A glutamate set beside a pair of arginines on one helix marks the binding site on CarD, an RNA polymerase-binding transcription factor from Calidithermus. The site extends across strands and loops where tyrosines and aliphatic side chains lie among further arginines.

Target sequence: MREYRPGDKVVLPPYGVGVVSGIAQRTISGSERDYYQVDFPGTRSKAYVPVEAPQITRMRPALGPDEIPQILHLLREGRLPLPRQWAARHRRTTEILAEGDPYRIATLAGQLRAWDLEKGLPDLDRQAFRRAMHLLAEEIAQVMEVSLDEARALFEDAWGEELN

The starting design is a 91-residue minibinder that meets the target with two helices and a C-terminal loop.

Starting sequence: MSEEEDEEIFKNYKRFLKKRYKKAKKQFKEVLKELKDKLKKKDDDDDDDDDDDIEDLLRDLRSYKREMQYLRRLMNSRPFLVAVDQRRRRR

This is the structural model for those sequences.
């Protein structure tokens, strides 16, 4: 059972990265329950997730800073077999992005970048690549407490470390 | 007043989940139709690409089925709230 505390950074699909600000009691249809309050600074939104079983919402802890090097490694070296047919590929990339697992998202981005470098990307795949990079930048910026631009600079460094 | 607001947020969230369920069901039916069409054409040639396409379609069907099951489970679970920016402000 996972317990969250105020200040904990979490991801709540599809809303993104938020911060647990506390526990609040709310009544819905005559039933009073305890909820984690999750604030999303980027959109000024709030969510109330049941304390008893928060995982039903697919909420998870955000990455730890010690996990960032593996994310950057996957952006360089990660490869993922993707369907040849564009409709199946679009469905697969949409699923990966919606699930919100940063390791799978980074692996997808690595594959799409490798493809782009070899032959260029079709429009839908480029959109998927941009979305993947944005999701990673948002979470990493929160984890590292840096700007989105600074998070994106880490990606460029990871890809350009052998600029010769 | 607060309870009435929470009840409205909960109703809106269930409506959102129902829309997602309908979208997944529509996609499942579309992929199923595509699979049926692909299987009918398979008799004309023995192409390894067709086998890969069929496997991708089967994977997609499984994925949409899982999403529908999850959404139905979530809609039938204990009430919870997701209030997306009720006091949205521009900077």

All structures and binding outcomes described here are computed, and none comes from an experiment. Each variant is compared with its parent, the best design up to that point.

The R59Q variant, altered in binder helix 2, is impaired in predicted binding. The parent's Arg59 lies against target Arg92 despite their like charges, whereas the glutamine variant cannot be placed reliably. Removing the positive charge is apparently not enough to help, and the parent is kept.

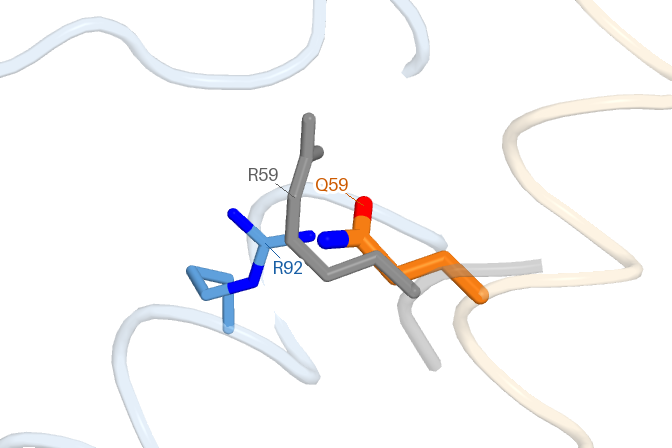
R59Q beside target Arg92, with the old side chain in gray, the new one in orange and target residues in blue. Only one of the repeated predictions is pictured each time, with dashes for its possible hydrogen bonds; the text follows the consensus of the predictions, so the two can differ.

For F80M, in the binder loop, the prediction is essentially unaltered binding. Phe80 rests on target Pro50 and Thr57, while methionine only grazes target Tyr35, Tyr48 and Pro50. Binder Arg78 also loses its packing on target Arg33 and its salt bridge to target Glu52. These contacts seem dispensable here, and the substitution is not adopted.

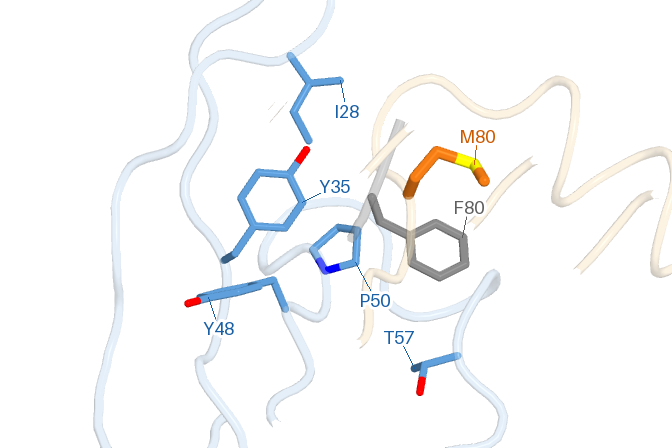
F80M among target Ile28, Tyr35, Tyr48, Pro50 and Thr57.

With Y13F swapped into helix 1, the design ends up a weaker predicted binder. Binder Tyr13 makes only glancing contact with target Tyr15, yet removing its hydroxyl leaves no dependable model of the complex. So light a contact does not explain the loss.

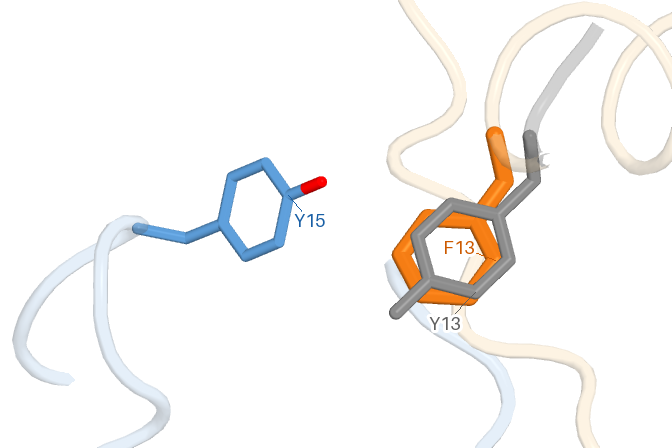
Y13F next to target Tyr15.

Introducing Y13L at the same position gives much looser modelled binding. The light contact with target Tyr15 again gives way to an uncertain placement. Leucine lacks the ring as well as the hydroxyl, so the larger penalty suggests that both contribute, and the binder keeps Tyr13.

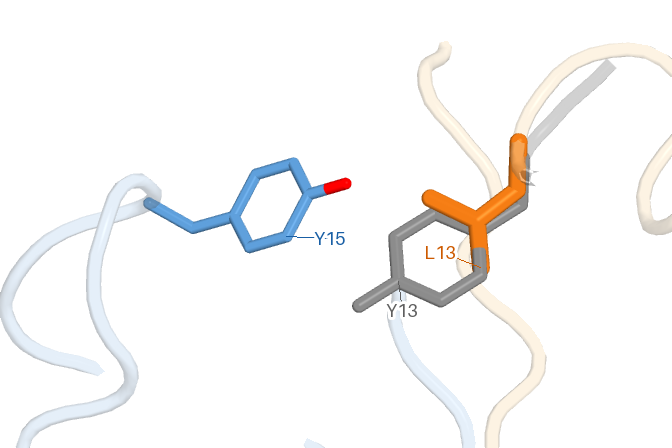
Y13L next to target Tyr15.

The variant combining R59H and F80I has a far tighter predicted grip than the parent. Binder His59 packs against and hydrogen-bonds to target Arg92 and Glu95, replacing a like-charge pairing with a ring that can both donate and accept hydrogen bonds. Binder Ile80 retains the packing on target Pro50 and Thr57. The contacts change more at position 59, but neither substitution is tested alone, so the gain belongs to the pair. Both are carried forward.

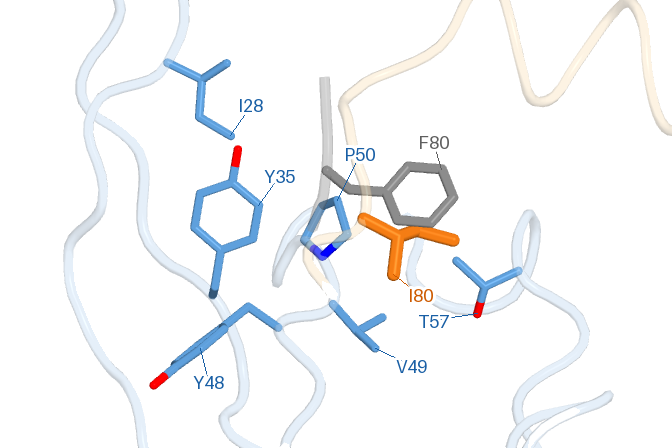
F80I among target Ile28, Tyr35, Tyr48, Val49, Pro50 and Thr57.

In the presence of D6V, computed binding appears greatly diminished. Asp6, in binder helix 1, forms a salt bridge with target Arg26. Valine offers the arginine no charged partner, and the variant has no well-defined binding mode, which suggests that the bridge anchors this end of the helix. The aspartate stays.

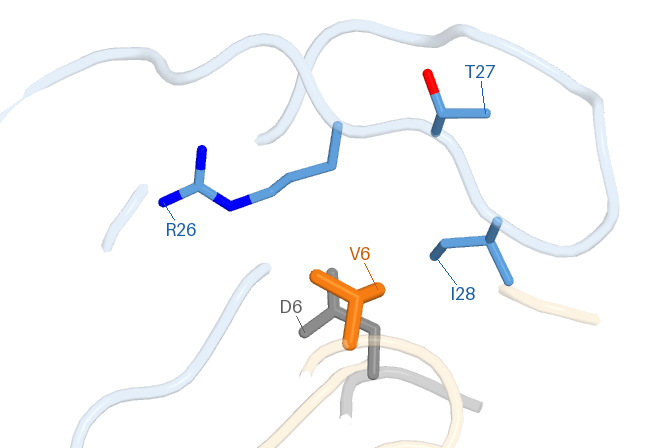
D6V near target Arg26, Thr27 and Ile28.

Predicted binding of the S63I variant is severely impaired. Ser63, in binder helix 2, hydrogen-bonds to target Glu95, whereas isoleucine merely presses against it, and binder His59 loses its own hydrogen bond to that glutamate. Covering a carboxylate with hydrocarbon while removing its polar partners is the likely cost, and serine is retained.

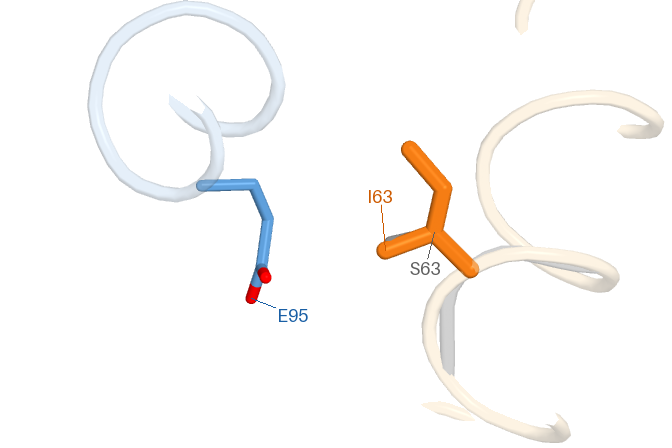
S63I facing target Glu95.

For L81P, the calculation returns much weaker binding. Leu81 in the binder loop lies against target Arg26, Ile28 and Tyr48, and its backbone hydrogen-bonds to that of Tyr48. Proline has no amide hydrogen and restricts the backbone, so it probably disrupts this strand-like pairing. No reliable complex emerges, and the parent stands.

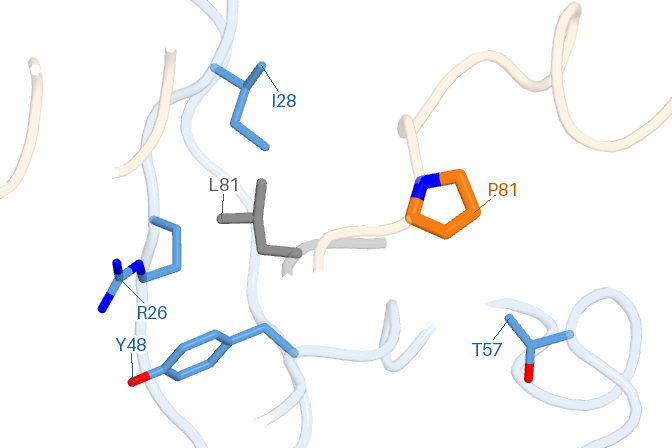
L81P laid onto the parent's pose, with target Arg26, Ile28, Tyr48 and Thr57.

Swapping in V84P, farther along the loop, yields a stronger predicted binder. Valine only brushes target Ser45, while proline settles against target Pro14 and Tyr15, rings that suit its own nonpolar ring. The binder also shifts: its Asp52 gains a salt bridge to target Arg84, its Ser77 a backbone hydrogen bond to target Arg33, and its Arg78 contact with target Ile28. In exchange, binder Glu7, Val31 and Glu67 lose interactions with target Ser29, Arg91 and Arg58, respectively. The benefit may reflect this rearrangement as well as the local packing. The variant becomes the parent.

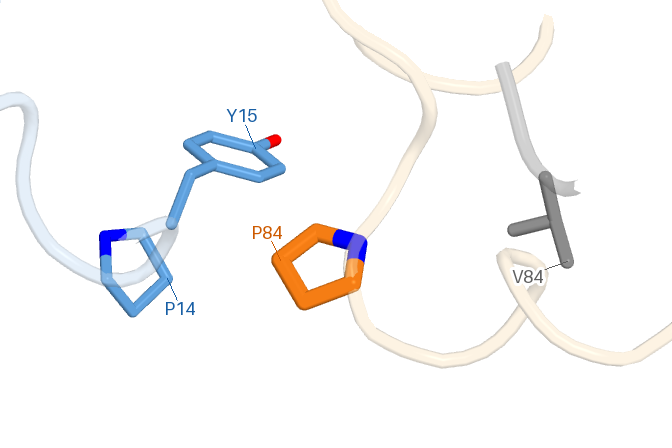
V84P with target Pro14 and Tyr15, the old binder laid onto the new pose.

When P79F is introduced, much looser binding is expected. Binder Pro79 contacts target Thr57, and phenylalanine reaches further, to target Leu12, Tyr15, Ala47, Tyr48 and Val49. Polar contacts also form elsewhere, but binder Ile80 leaves target Arg26 and Tyr35, and binder Glu7 leaves target Ile28. The bulky ring may win its contacts by displacing more valuable ones, and it is not kept.

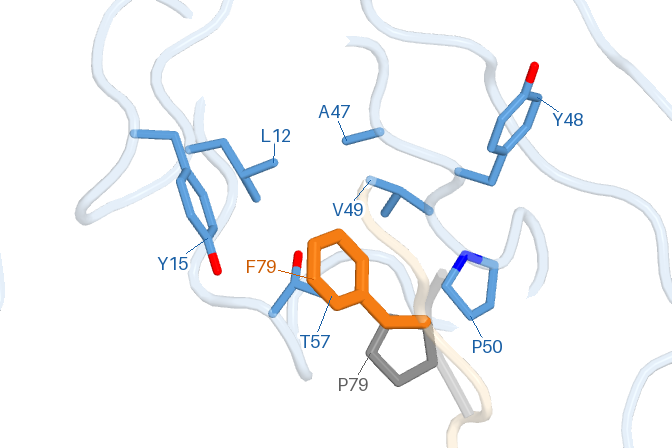
P79F among target Leu12, Tyr15, Ala47, Tyr48, Val49, Pro50 and Thr57.

The D6Q variant's modelled grip is far looser than the parent's. The salt bridge to target Arg26 is again removed, and the binder's placement becomes uncertain. Since polar glutamine fails as valine does, the negative charge of binder Asp6 is probably what matters, and it remains.

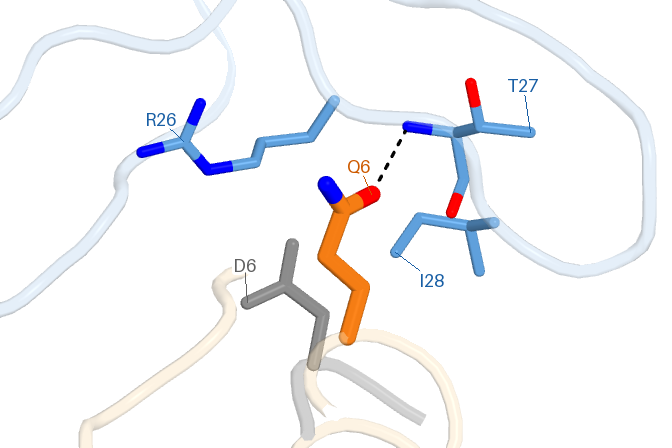
D6Q near target Arg26, Thr27 and Ile28.

With D52L present in helix 2, predicted binding appears unaffected. Binder Asp52 pairs with target Arg84, while leucine finds no lasting contact. This salt bridge seems to add little, perhaps because water competes for it, and the parent is retained.

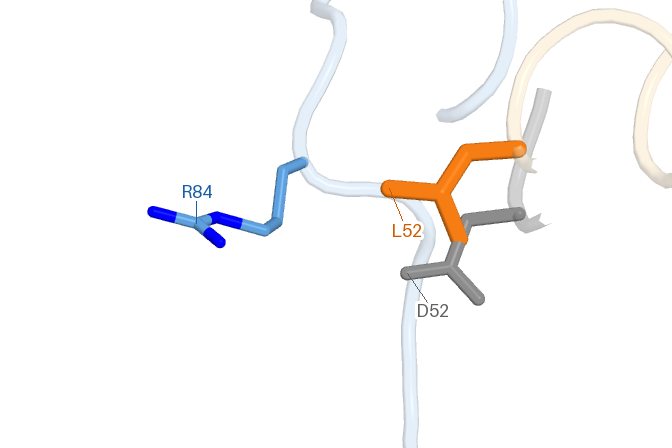
D52L near target Arg84.

In computed binding, the H59Y variant is about unchanged. Binder His59 hydrogen-bonds to target Arg92 and Glu95, and tyrosine keeps the bond to Glu95 along with the packing on Arg92. A polar ring that makes those interactions appears sufficient, though histidine is the one carried on.

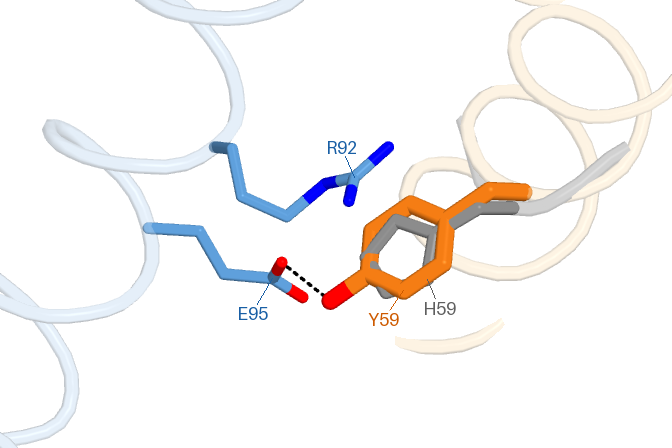
H59Y with target Arg92 and Glu95.

The prediction for R73H is binding much like the parent's. Arg73, late in binder helix 2, lies against target Ile56, which the shorter histidine hardly reaches. That packing seems to count for little, and arginine stays.

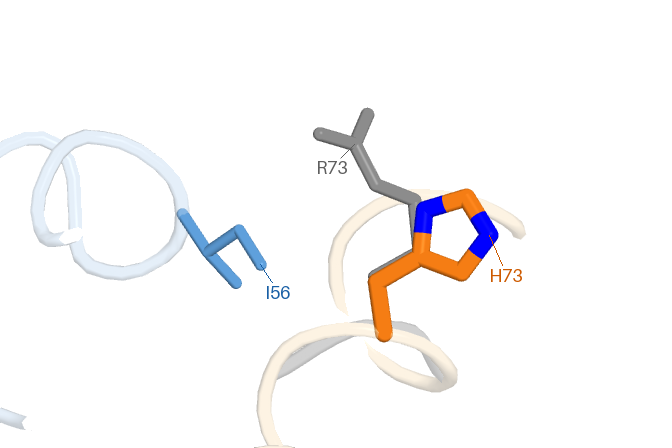
R73H beside target Ile56.

With D49E swapped in, the design is expected to bind about as well as its parent. Asp49 in binder helix 2 only skims target Arg84, and glutamate makes no persistent contact despite its longer reach. The position appears peripheral, and the substitution is set aside.

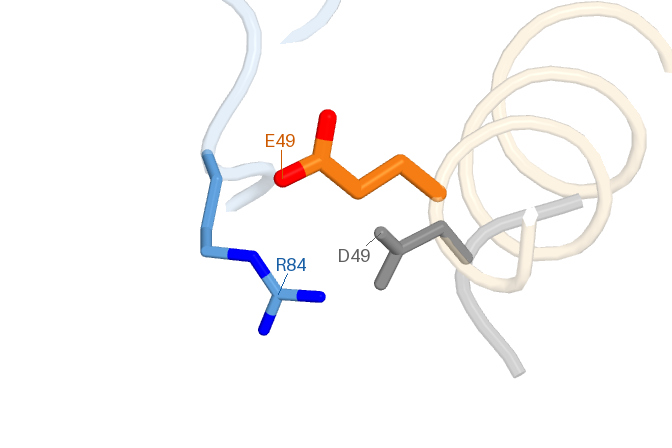
D49E near target Arg84.

Introducing Y70R in helix 2 gives tighter predicted binding. Binder Tyr70 rests on target Arg58. Arginine keeps that contact, packs against target Ile56 and hydrogen-bonds to its backbone, which plausibly outweighs the nearby like charge. Binder Glu67 regains its salt bridge to target Arg58, possibly easing the repulsion, while binder Glu7 and Val31 recover their interactions with target Ser29 and Arg91. Binder Glu7, Ser77 and Pro79 give up contacts with target Ile28, Arg33 and Thr57, respectively. The substitution is kept.

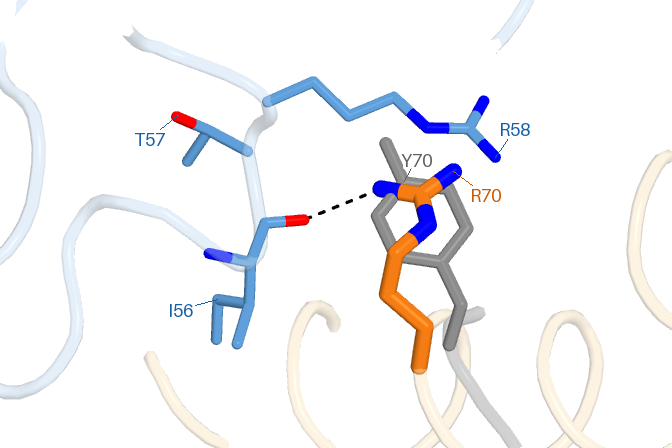
Y70R with target Ile56, Thr57 and Arg58.

The best design overall carries R59H, Y70R, F80I and V84P. It is predicted to bind far better than the starting design, and its interface is modelled with confidence.

Final sequence: MSEEEDEEIFKNYKRFLKKRYKKAKKQFKEVLKELKDKLKKKDDDDDDDDDDDIEDLLHDLRSYKREMQRLRRLMNSRPILVAPDQRRRRR

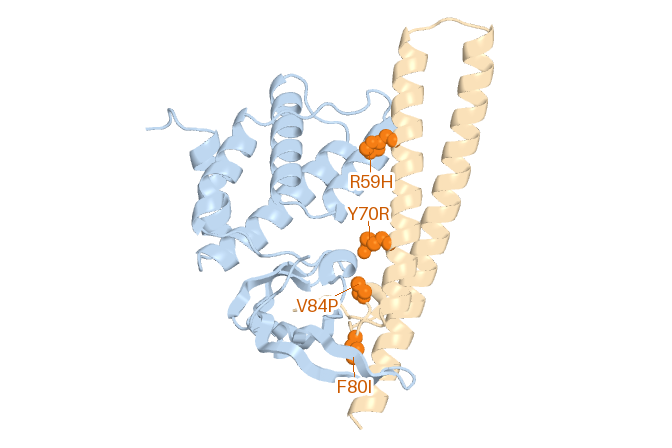
The final complex, with the target in pale blue, the binder in pale orange and the side chains changed from the start as orange spheres.

Against this target, the predictions favor polar partners for the charged helix: a hydrogen-bonding ring, histidine or tyrosine, at binder position 59 against target Arg92 and Glu95, and a small donor such as serine at 63. They also favor aspartate at binder position 6 for target Arg26, tyrosine at 13, and arginine at 70 to reach the backbone of target Ile56.

In the binder loop, they favor proline at 84 against target Pro14, nonpolar side chains at 80 and 81, and a backbone free to pair with target Tyr48, a role held by binder Leu81 at the start and Ile80 in the final model. Binder positions 49, 52 and 73 tolerate the substitutions tried. The changes predicted to be most costly are a neutral residue at 6, loss of the aromatic ring at 13, a branched hydrophobe at 63, a bulky ring at 79 and proline at 81.